# Side-chain replacements in a minibinder against a B3/B4 domain protein

Our target was a bacterial B3/B4 tRNA-binding domain-containing protein.

Target sequence: MTKHYSISQEVFDKFPGFCRGVVVAIGLTNGAAPADLTAALREAEAALPSILNIDTILENPKISNWREAYRSIGIKPTEFRPSVEALARRVLRGESLPSISTLVDIGSLVTIRHLLPTGAHAIDHLKGDIELRFANGNETFEPFGTDIVEHPAPGEIIFTDGDIVMTRRWTWRQAKHSLVVPETTAVEVNLDGLPPFTQTDVETICAEVAGLLEKYCGGTSRFEVLTKDHPVMDLI

Starting binder sequence: MKLTKTEEKKLKILLSQVKELDKKDGWEVVENIAKIVKEAQKIIGREEISKSGGGSPINLGAMLESAKDLFKKILKENQ

Predicted starting complex, target first:
């Protein structure tokens, strides 16, 4: 039975320039990052100050548009900092991103190289169709790293497996049940494009992610970009 | 909500532990931040810890930053 991956029209109505790149990859090995991948990550970190200044970081629309998107759905970005901003600020202070595993480090690399939020979910244990949509408020979320059960606020954007939430607040925090771990062999990698990113930009970066996954994790991959005119894809 | 002096001391220790994780690599970082967040929950409660930041293993740097930001904010507000 084919599982579907969709984005609701309400999300596109609220954010008409939004698109999500989705790379589906199988047969992966998620081991320790090889030295040349680590070197690429450090090079991207070292290059970041040439394109961003920490004192003026919110003048870059790749950063500030996420803050504006969060505010428009009732999320305080000073309380719930968008992931791309948090990573960029860390790098601009001269701090390295941790090297965790090949898959994790590819995500860090792509995020810093492009200033584009990335996420990843293991797809082996999904219950059904998965969707990016506005929350009703009755869904359940068990955040990675805690023993608590939360419920999203009505009106926040969630990525969800039925009523079991995978990511709260769009790009915010991942749940336990779809967590990427060293043993993971199959994933979806998502790339969340707000302006100034175009669909073509996101497609190009999807191809880069697919190449990095095949080079460093093995396996095979495919990708699509979900848009208001193409809001559904087959996950399998 | 305000922390007791004992709770404030414990949270300062947890903040320093997050800062030490900034110097490490490997899957151990993911496991240790999870333990620190769990211990912080005992001090600051479910509602506050739910603000401990975004991220996942693929965005671990963001998770580390969000935890530090939350702990620093609470400690500043306790003054």
């Amino acid at each position: 039975m084919t599982k579907h991956y969709s984005i609701s029209q309400e999300v596109f109505d609220k954010f008409p320039g939004f698109c999500r790149g989705v790379v589906v990859a199988i047969g992966l090995t998620n081991g320790a990052a090889p030295a040349d991948l680590t070197a690429a990550l450090r090079e991207a970190e070292a290059a970041l100050p040439s394109i961003l200044n920490i004192d003026t970081i919110l003048e870059n629309p790749k950063i500030s548009n996420w803050r504006e998107a969060y505010r428009s759905i009732g999320i305080k970005p000073t309380e719930f900092r968008p992931s791309v901003e948090a990573l960029a600020r860390r790098v601009l202070r001269g701090e390295s991103l941790p090297s965790i595993s090949t898959l994790v480090d590819i995500g860090s690399l792509v995020t810093i190289r492009h200033l584009l939020p990335t996420g990843a979910h293991a797809i082996d244990h999904l219950k059904g169709d998965i969707e990016l949509r506005f929350a009703n408020g009755n869904e359940t979320f068990e955040p990675f790293g805690t023993d608590i059960v939360e419920h999203p606020a009505p009106g926040e954007i969630i990525f969800t497996d039925g009523d079991i939430v995978m990511t709260r607040r769009w790009t915010w925090r991942q749940a336990k049940h779809s967590l990427v771990v060293p043993e993971t062999t199959a994933v979806e990698v998502n790339l969340d494009g707000l302006p100034p990113f175009t669909q073509t930009d996101v497609e190009t970066i999807c191809a880069e992610v697919a190449g990095l996954l095949e080079k460093y994790c093995g396996g095979t991959s495919r990708f699509e970009v979900l848009t208001k005119d193409h809001p559904v894809m087959d996950l399998i | 909500m305000k922390l007791t002096k004992t709770e404030e001391k414990k949270l300062k220790i947890l903040l320093s532990q997050v800062k030490e994780l900034d110097k490490k690599d490997g899957w151990e970082v993911v496991e240790n931040i999870a333990k620190i967040v769990k211990e912080a929950q005992k001090i600051i409660g479910r509602e506050e810890i739910s603000k401990s930041g975004g991220g996942s293993p693929i965005n671990l740097g963001a998770m580390l930053e969000s935890a530090k930001d939350l702990f620093k904010k609470i400690l500043k507000e306790n003054q």

Every structure and every effect on binding was computed rather than measured, with each outcome reflecting how a predicted interface scored.

## Trial 1: p.Gly26Asp/p.Gly54Gln/p.Gly55Glu/p.Lys73Glu

With p.Gly26Asp/p.Gly54Gln/p.Gly55Glu/p.Lys73Glu, predicted affinity fell sharply, and the starting sequence remained the working design. Two of the binder's loop glycines had made backbone hydrogen bonds to the target, Gly26 with Ser99 and Gly55 with Trp172 and Gln174. Gly54 and Lys73 had only grazed the surface. Afterwards, the binder could not be placed reliably. Perhaps its loops needed glycine's flexibility, but we could not blame any one replacement.

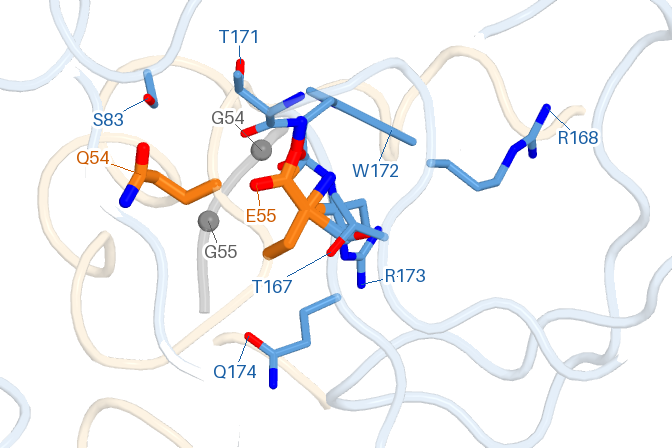
Binder p.Gly55Glu/p.Gly54Gln near target Trp172, Arg173 and Gln174, with old side chains in gray, new ones in orange and target residues in blue. Here and below, any dashes link polar atoms that lie close in one sampled model; the text goes by what most predictions agree on, which may be fewer bonds.

## Trial 2: p.Gly61Asn/p.Ala62Leu/p.Lys68Gln/p.Asp69Leu

The helix 4 set p.Gly61Asn/p.Ala62Leu/p.Lys68Gln/p.Asp69Leu was predicted to be neutral and was not kept. Binder Asn61 settled against target Leu87, Leu97 and Pro98, while Leu62 added target Ala86 to its neighbours. Meanwhile, binder positions 65, 68 and 69 lost salt bridges to target Arg90, Glu95 and Arg81, respectively. Added packing and lost charge pairs may have cancelled out.

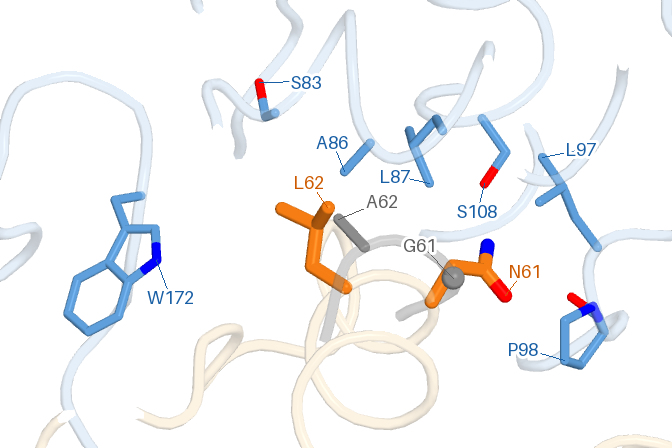
Binder p.Gly61Asn/p.Ala62Leu beside target Ser83, Ala86, Leu87, Leu97 and Pro98.

## Trial 3: p.Asp22Glu/p.Trp27Lys/p.Gly53Ser/p.Ser56Asn

The calculation strongly disfavored p.Asp22Glu/p.Trp27Lys/p.Gly53Ser/p.Ser56Asn. In the working design, Trp27 of helix 2 lay on target Ile100, Val181 and Pro182. Binder Asp22 paired with target Arg90, Ser56 hydrogen-bonded to target Gln174, and Gly53 skimmed target Trp172 and Arg173. The variant had no dependable bound arrangement. Putting a charged lysine on a nonpolar patch was a plausible cause, though it was not isolated.

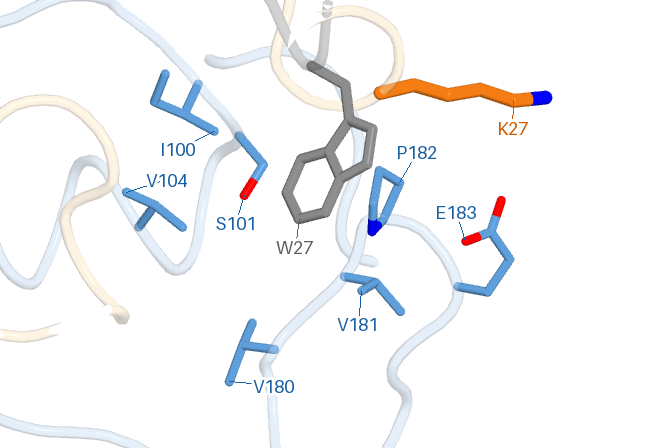
Binder p.Trp27Lys with target Ile100, Val181 and Pro182.

## Trial 4: p.Asp22Glu

On its own, p.Asp22Glu left predicted affinity about level, so the working design stood. The longer acid in helix 1 kept the salt bridge to target Arg90 and now lay against it, still near the like charge of target Glu95. Binder Glu65, however, stopped packing on that arginine. This tolerance suggested that the previous trial's fall involved its other replacements.

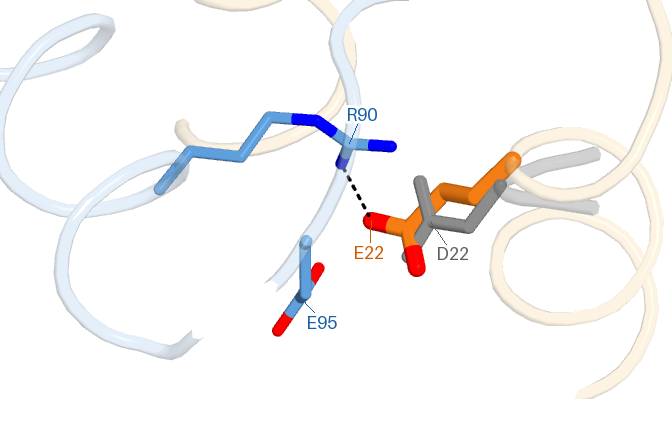
Binder p.Asp22Glu near target Arg90 and Glu95.

## Trial 5: p.Gly55Ile

By the score, p.Gly55Ile was on a par with the working design, and it was not adopted. The loop glycine's backbone hydrogen bonds to target Trp172 and Gln174 disappeared, and isoleucine merely brushed Gln174. You might have expected a penalty, and the contacts did not explain its absence.

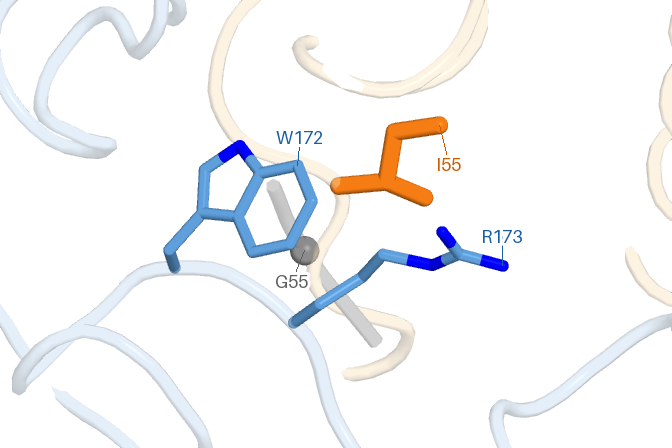
Binder p.Gly55Ile beside target Trp172 and Arg173.

## Trial 6: p.Ser66Met

Next came p.Ser66Met, which was predicted to be neutral and was left behind. In helix 4, serine had hardly reached target Trp172, whereas methionine rested on target Arg81. Binder Ala34 and Ala62 lost their packing on target Gly145 and Ser83, which may have offset the gain.

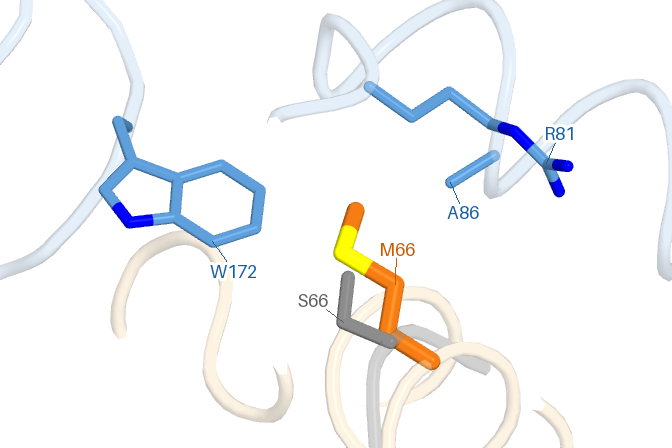
Binder p.Ser66Met with target Arg81, Ala86 and Trp172.

## Trial 7: p.Lys38Tyr

The calculation neither favored nor disfavored p.Lys38Tyr, so lysine stayed. From helix 2, it had formed a salt bridge with target Asp147. Tyrosine hydrogen-bonded to the same acid and packed against both it and target Thr146. Apparently those contacts could stand in for the charge pair.

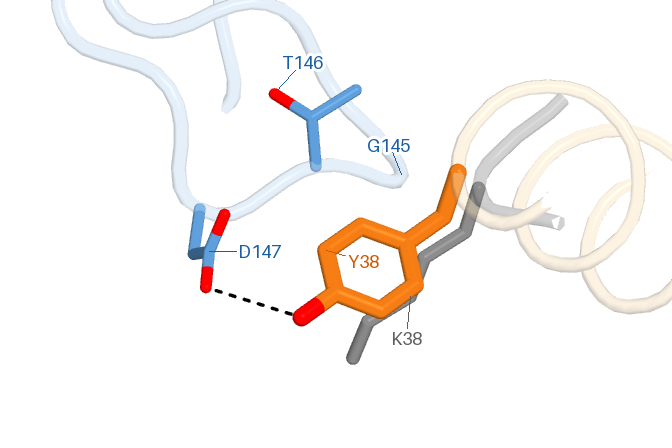
Binder p.Lys38Tyr alongside target Gly145, Thr146 and Asp147.

## Trial 8: p.Ile49Gln/p.Ile58Val/p.Asn59Phe/p.Leu64Phe

The combination p.Ile49Gln/p.Ile58Val/p.Asn59Phe/p.Leu64Phe was inferior by the score. The binder's loop residue Ile58 had covered target Gly107, Gly119 and Ala120, but the smaller valine retained only Gly119. Next door, Phe59 packed on target Gly107, Thr118 and Gly119 while giving up asparagine's hydrogen bond to the Thr118 backbone. Binder Phe64 gained packing on target Pro98, and position 49 stayed marginal. A poorer loop fit was one possible explanation.

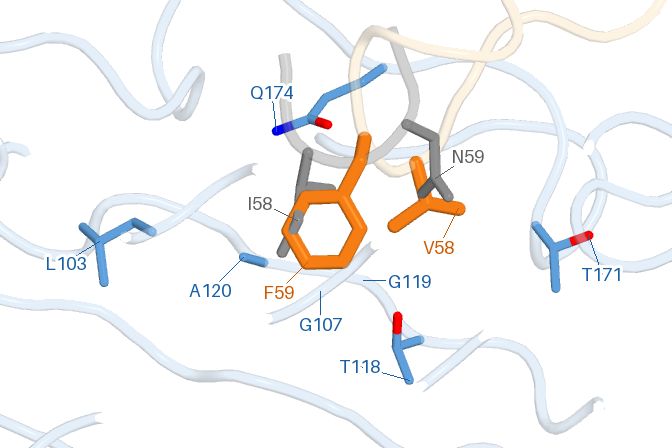
Binder p.Ile58Val/p.Asn59Phe near target Gly107, Thr118, Gly119 and Ala120, with the old binder overlaid on the new pose.

## Trial 9: p.Val30Ser

Predicted affinity fell with p.Val30Ser. The valine in helix 2 had leaned on target Phe144, and with serine the binder's placement became uncertain. Because this replacement came alone, the inference was more direct: a small polar group was probably a poor partner for that aromatic ring.

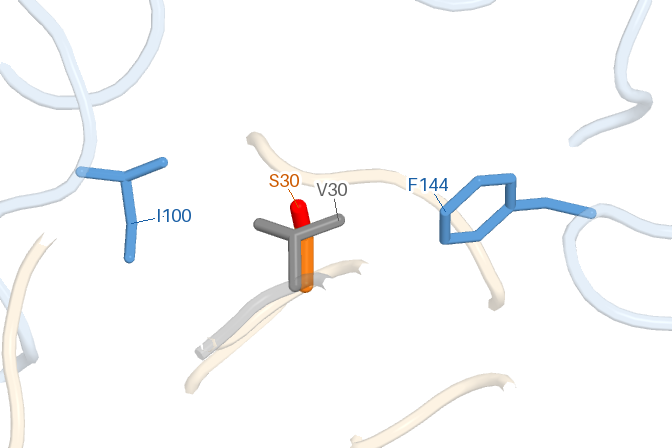
Binder p.Val30Ser near target Ile100 and Phe144.

## Trial 10: p.Glu65Asp

The replacement p.Glu65Asp was predicted to be beneficial and entered the working design. Like glutamate, the shorter acid in helix 4 formed salt bridges with target Arg90 and Arg93, close to target Glu95. The contact changes lay elsewhere. Binder Asp25 gained a salt bridge to target Arg42 and binder Pro57 met target Val104, while losses included the hydrogen bond from binder Asn59 to target Thr118. The shorter reach may have reseated the binder, but the local contacts did not explain the gain.

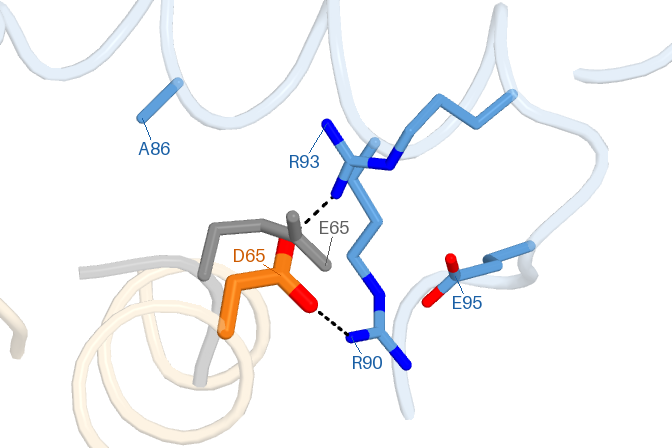
Binder p.Glu65Asp with target Arg90, Arg93 and Glu95.

## Trial 11: p.Lys24Phe/p.Asp25Asn/p.Trp27Lys/p.Gly53Ser

Against that new working design, p.Lys24Phe/p.Asp25Asn/p.Trp27Lys/p.Gly53Ser was far inferior by the score. No trustworthy complex emerged. The set removed the charge that paired binder Asp25 with target Arg42, and the ring covering the target patch around Ile100 and Pro182. It also altered binder Gly53, whose backbone had bonded to target Arg173, and the peripheral Lys24. Notice that p.Trp27Lys and p.Gly53Ser again came together, so we could not separate their effects.

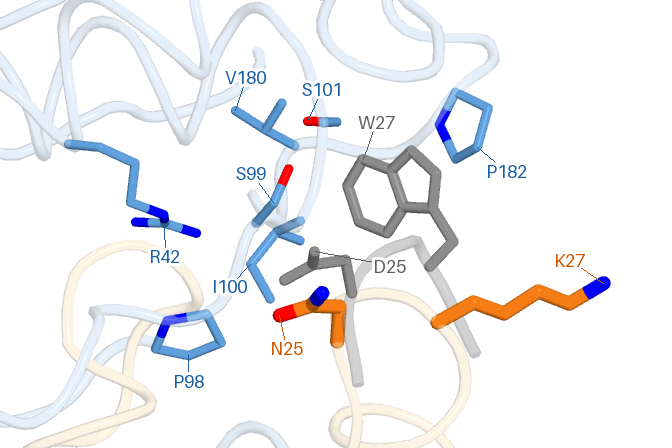
Binder p.Trp27Lys/p.Asp25Asn among target Arg42, Ser99, Ile100 and Pro182.

## Trial 12: p.Val30Trp

With p.Val30Trp, predicted affinity held steady, and valine was retained. Tryptophan preserved the contact with target Phe144 while exchanging target Ile100 for Leu179. Taken with the serine result, this suggested that nonpolar packing mattered more here than exact size.

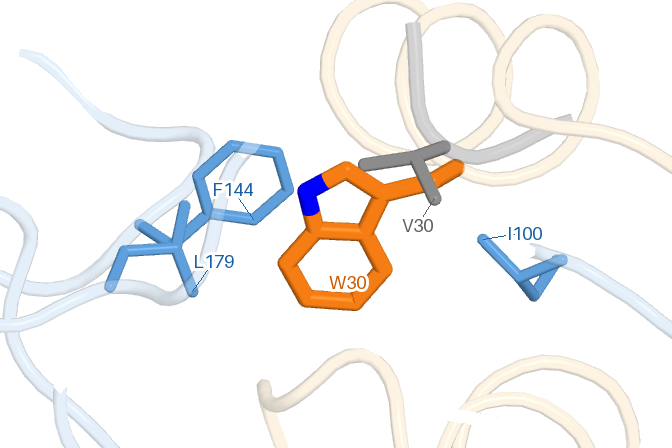
Binder p.Val30Trp beside target Ile100, Phe144 and Leu179.

## Trial 13: p.Val29Tyr

One residue away, p.Val29Tyr was predicted to be deleterious. Valine had made only glancing contact with target Ile100, and tyrosine lay against both Ile100 and Pro98. Yet binder Leu60 came off target Pro98, binder Trp27 came off target Val104, and binder Asp25 lost its salt bridge to target Arg42. The bulky ring seemed to win its contacts at the expense of others.

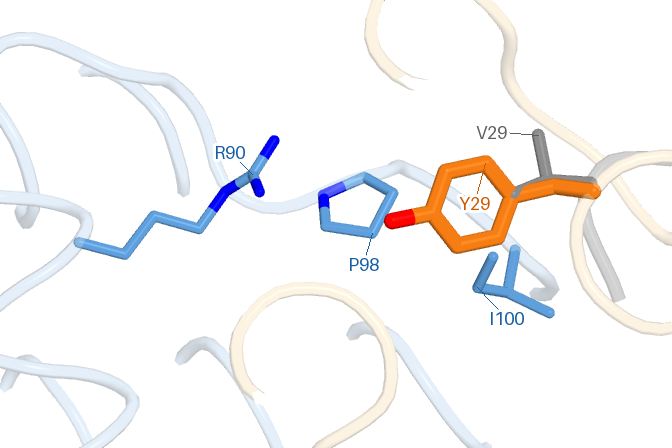
Binder p.Val29Tyr near target Arg90, Pro98 and Ile100.

## Trial 14: p.Leu60Met

Predicted affinity rose with p.Leu60Met, which joined Asp65 in the working design. From helix 4, leucine had touched target Pro98 and Ile100, and methionine kept both while reaching target Phe144. Binder Trp27 also gained a backbone hydrogen bond with target Ile100, though it lost some packing. A flexible, unbranched side chain plausibly spanned this nonpolar surface more comfortably.

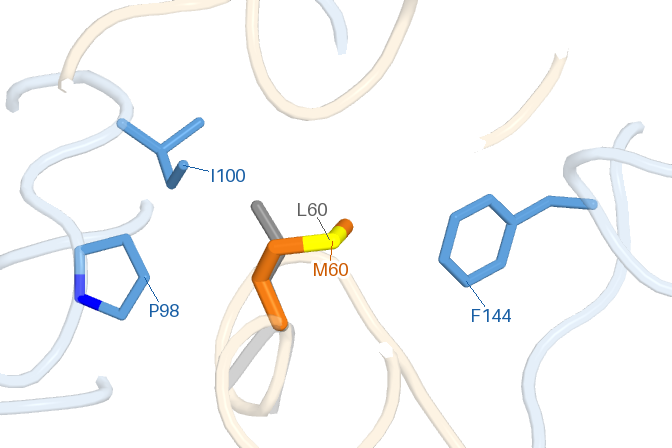
Binder p.Leu60Met with target Pro98, Ile100 and Phe144.

## Trial 15: p.Gln41Tyr/p.Ser52Asn/p.Gly53Ser/p.Met60Phe

The set p.Gln41Tyr/p.Ser52Asn/p.Gly53Ser/p.Met60Phe was heavily disfavored by the calculation. Binder Phe60 sat on target Val104, abandoning methionine's partners Pro98, Ile100 and Phe144. Binder position 53 traded its backbone hydrogen bond to target Arg173 for packing on target Pro143. Tyr41 kept glutamine's contact with target Ile148, and position 52 remained at the fringe. Either the rigid ring or the lost glycine could have been costly, but neither was tested alone.

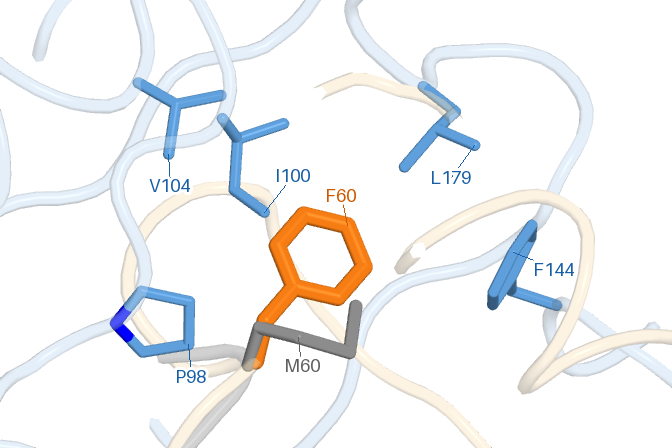
Binder p.Met60Phe among target Pro98, Ile100, Val104 and Phe144.

## Trial 16: p.Asp25Glu/p.Lys38Leu/p.Arg46Lys/p.Ser52Leu

The variant p.Asp25Glu/p.Lys38Leu/p.Arg46Lys/p.Ser52Leu was superior by the score and became the working design. Binder Glu25 formed a salt bridge with target Arg42 in place of a hydrogen bond to target Ser99. Leu38 gave up lysine's salt bridge but still rested on target Thr146 and Asp147. Lys46 stayed on target Ile148, and the backbone of Leu52 bonded to target Arg173. The credit belonged to the set as a whole.

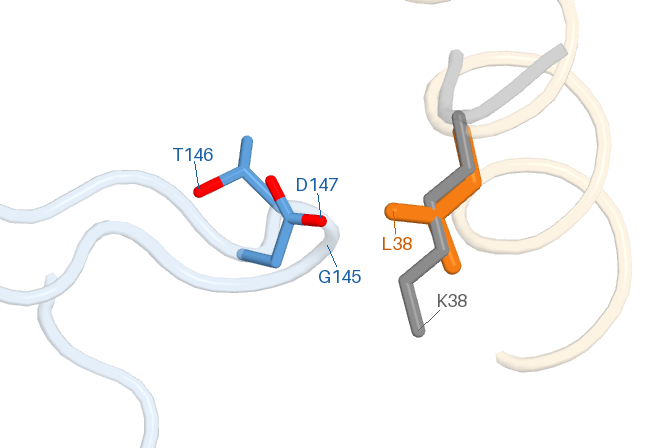
Binder p.Lys38Leu alongside target Gly145, Thr146 and Asp147.

## The final design: p.Asp25Glu/p.Lys38Leu/p.Arg46Lys/p.Ser52Leu/p.Leu60Met/p.Glu65Asp

That last working design was the best overall. Its predicted affinity stood far above that of the start, and its interface was modelled with confidence.

Final binder sequence: MKLTKTEEKKLKILLSQVKELDKKEGWEVVENIAKIVLEAQKIIGKEEISKLGGGSPINMGAMLDSAKDLFKKILKENQ

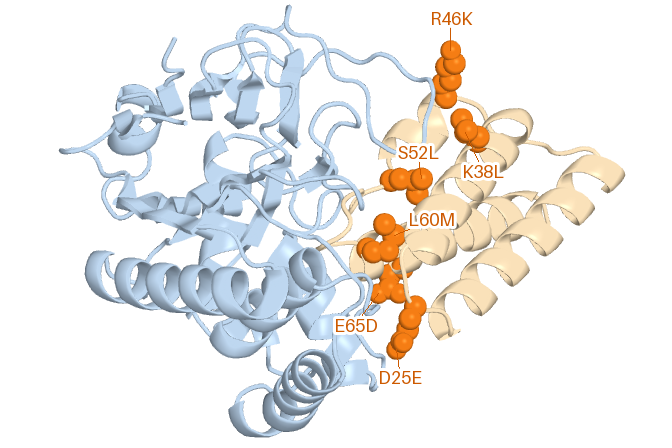
The whole final complex, with the target in pale blue, the binder in pale orange and side chains that differ from the start as orange spheres.

## What this target wanted from a binder

The predictions favored nonpolar cover for the target surface around Pro98, Ile100, Phe144 and Pro182, supplied by binder Trp27, Val30, Met60 and Met63. Position 30 accepted valine or tryptophan. At position 60, methionine was preferred to leucine, although its contact with target Phe144 did not persist in the final model. Nearby, binder Pro57 and Ile58 fitted a loop against target Val104, with Ile58 extending across target Thr118 to Ala120.

Around that core, the favored design set acids against arginines: binder Asp22 with target Arg90, Glu25 with target Arg42, and Asp65 with target Arg90 and Arg93. The shorter acid was preferred at 65. Binder position 38 needed no positive charge opposite target Asp147.

The calculations argued against serine at binder position 30 and tyrosine at 29. Less certainly, because these came only in combinations, they also argued against lysine at 27, phenylalanine at 60, replacing Gly26 or Gly53, and reshaping Ile58 and Asn59. Larger side chains often added contacts without raising predicted affinity, so any new contact had to be weighed against those it displaced.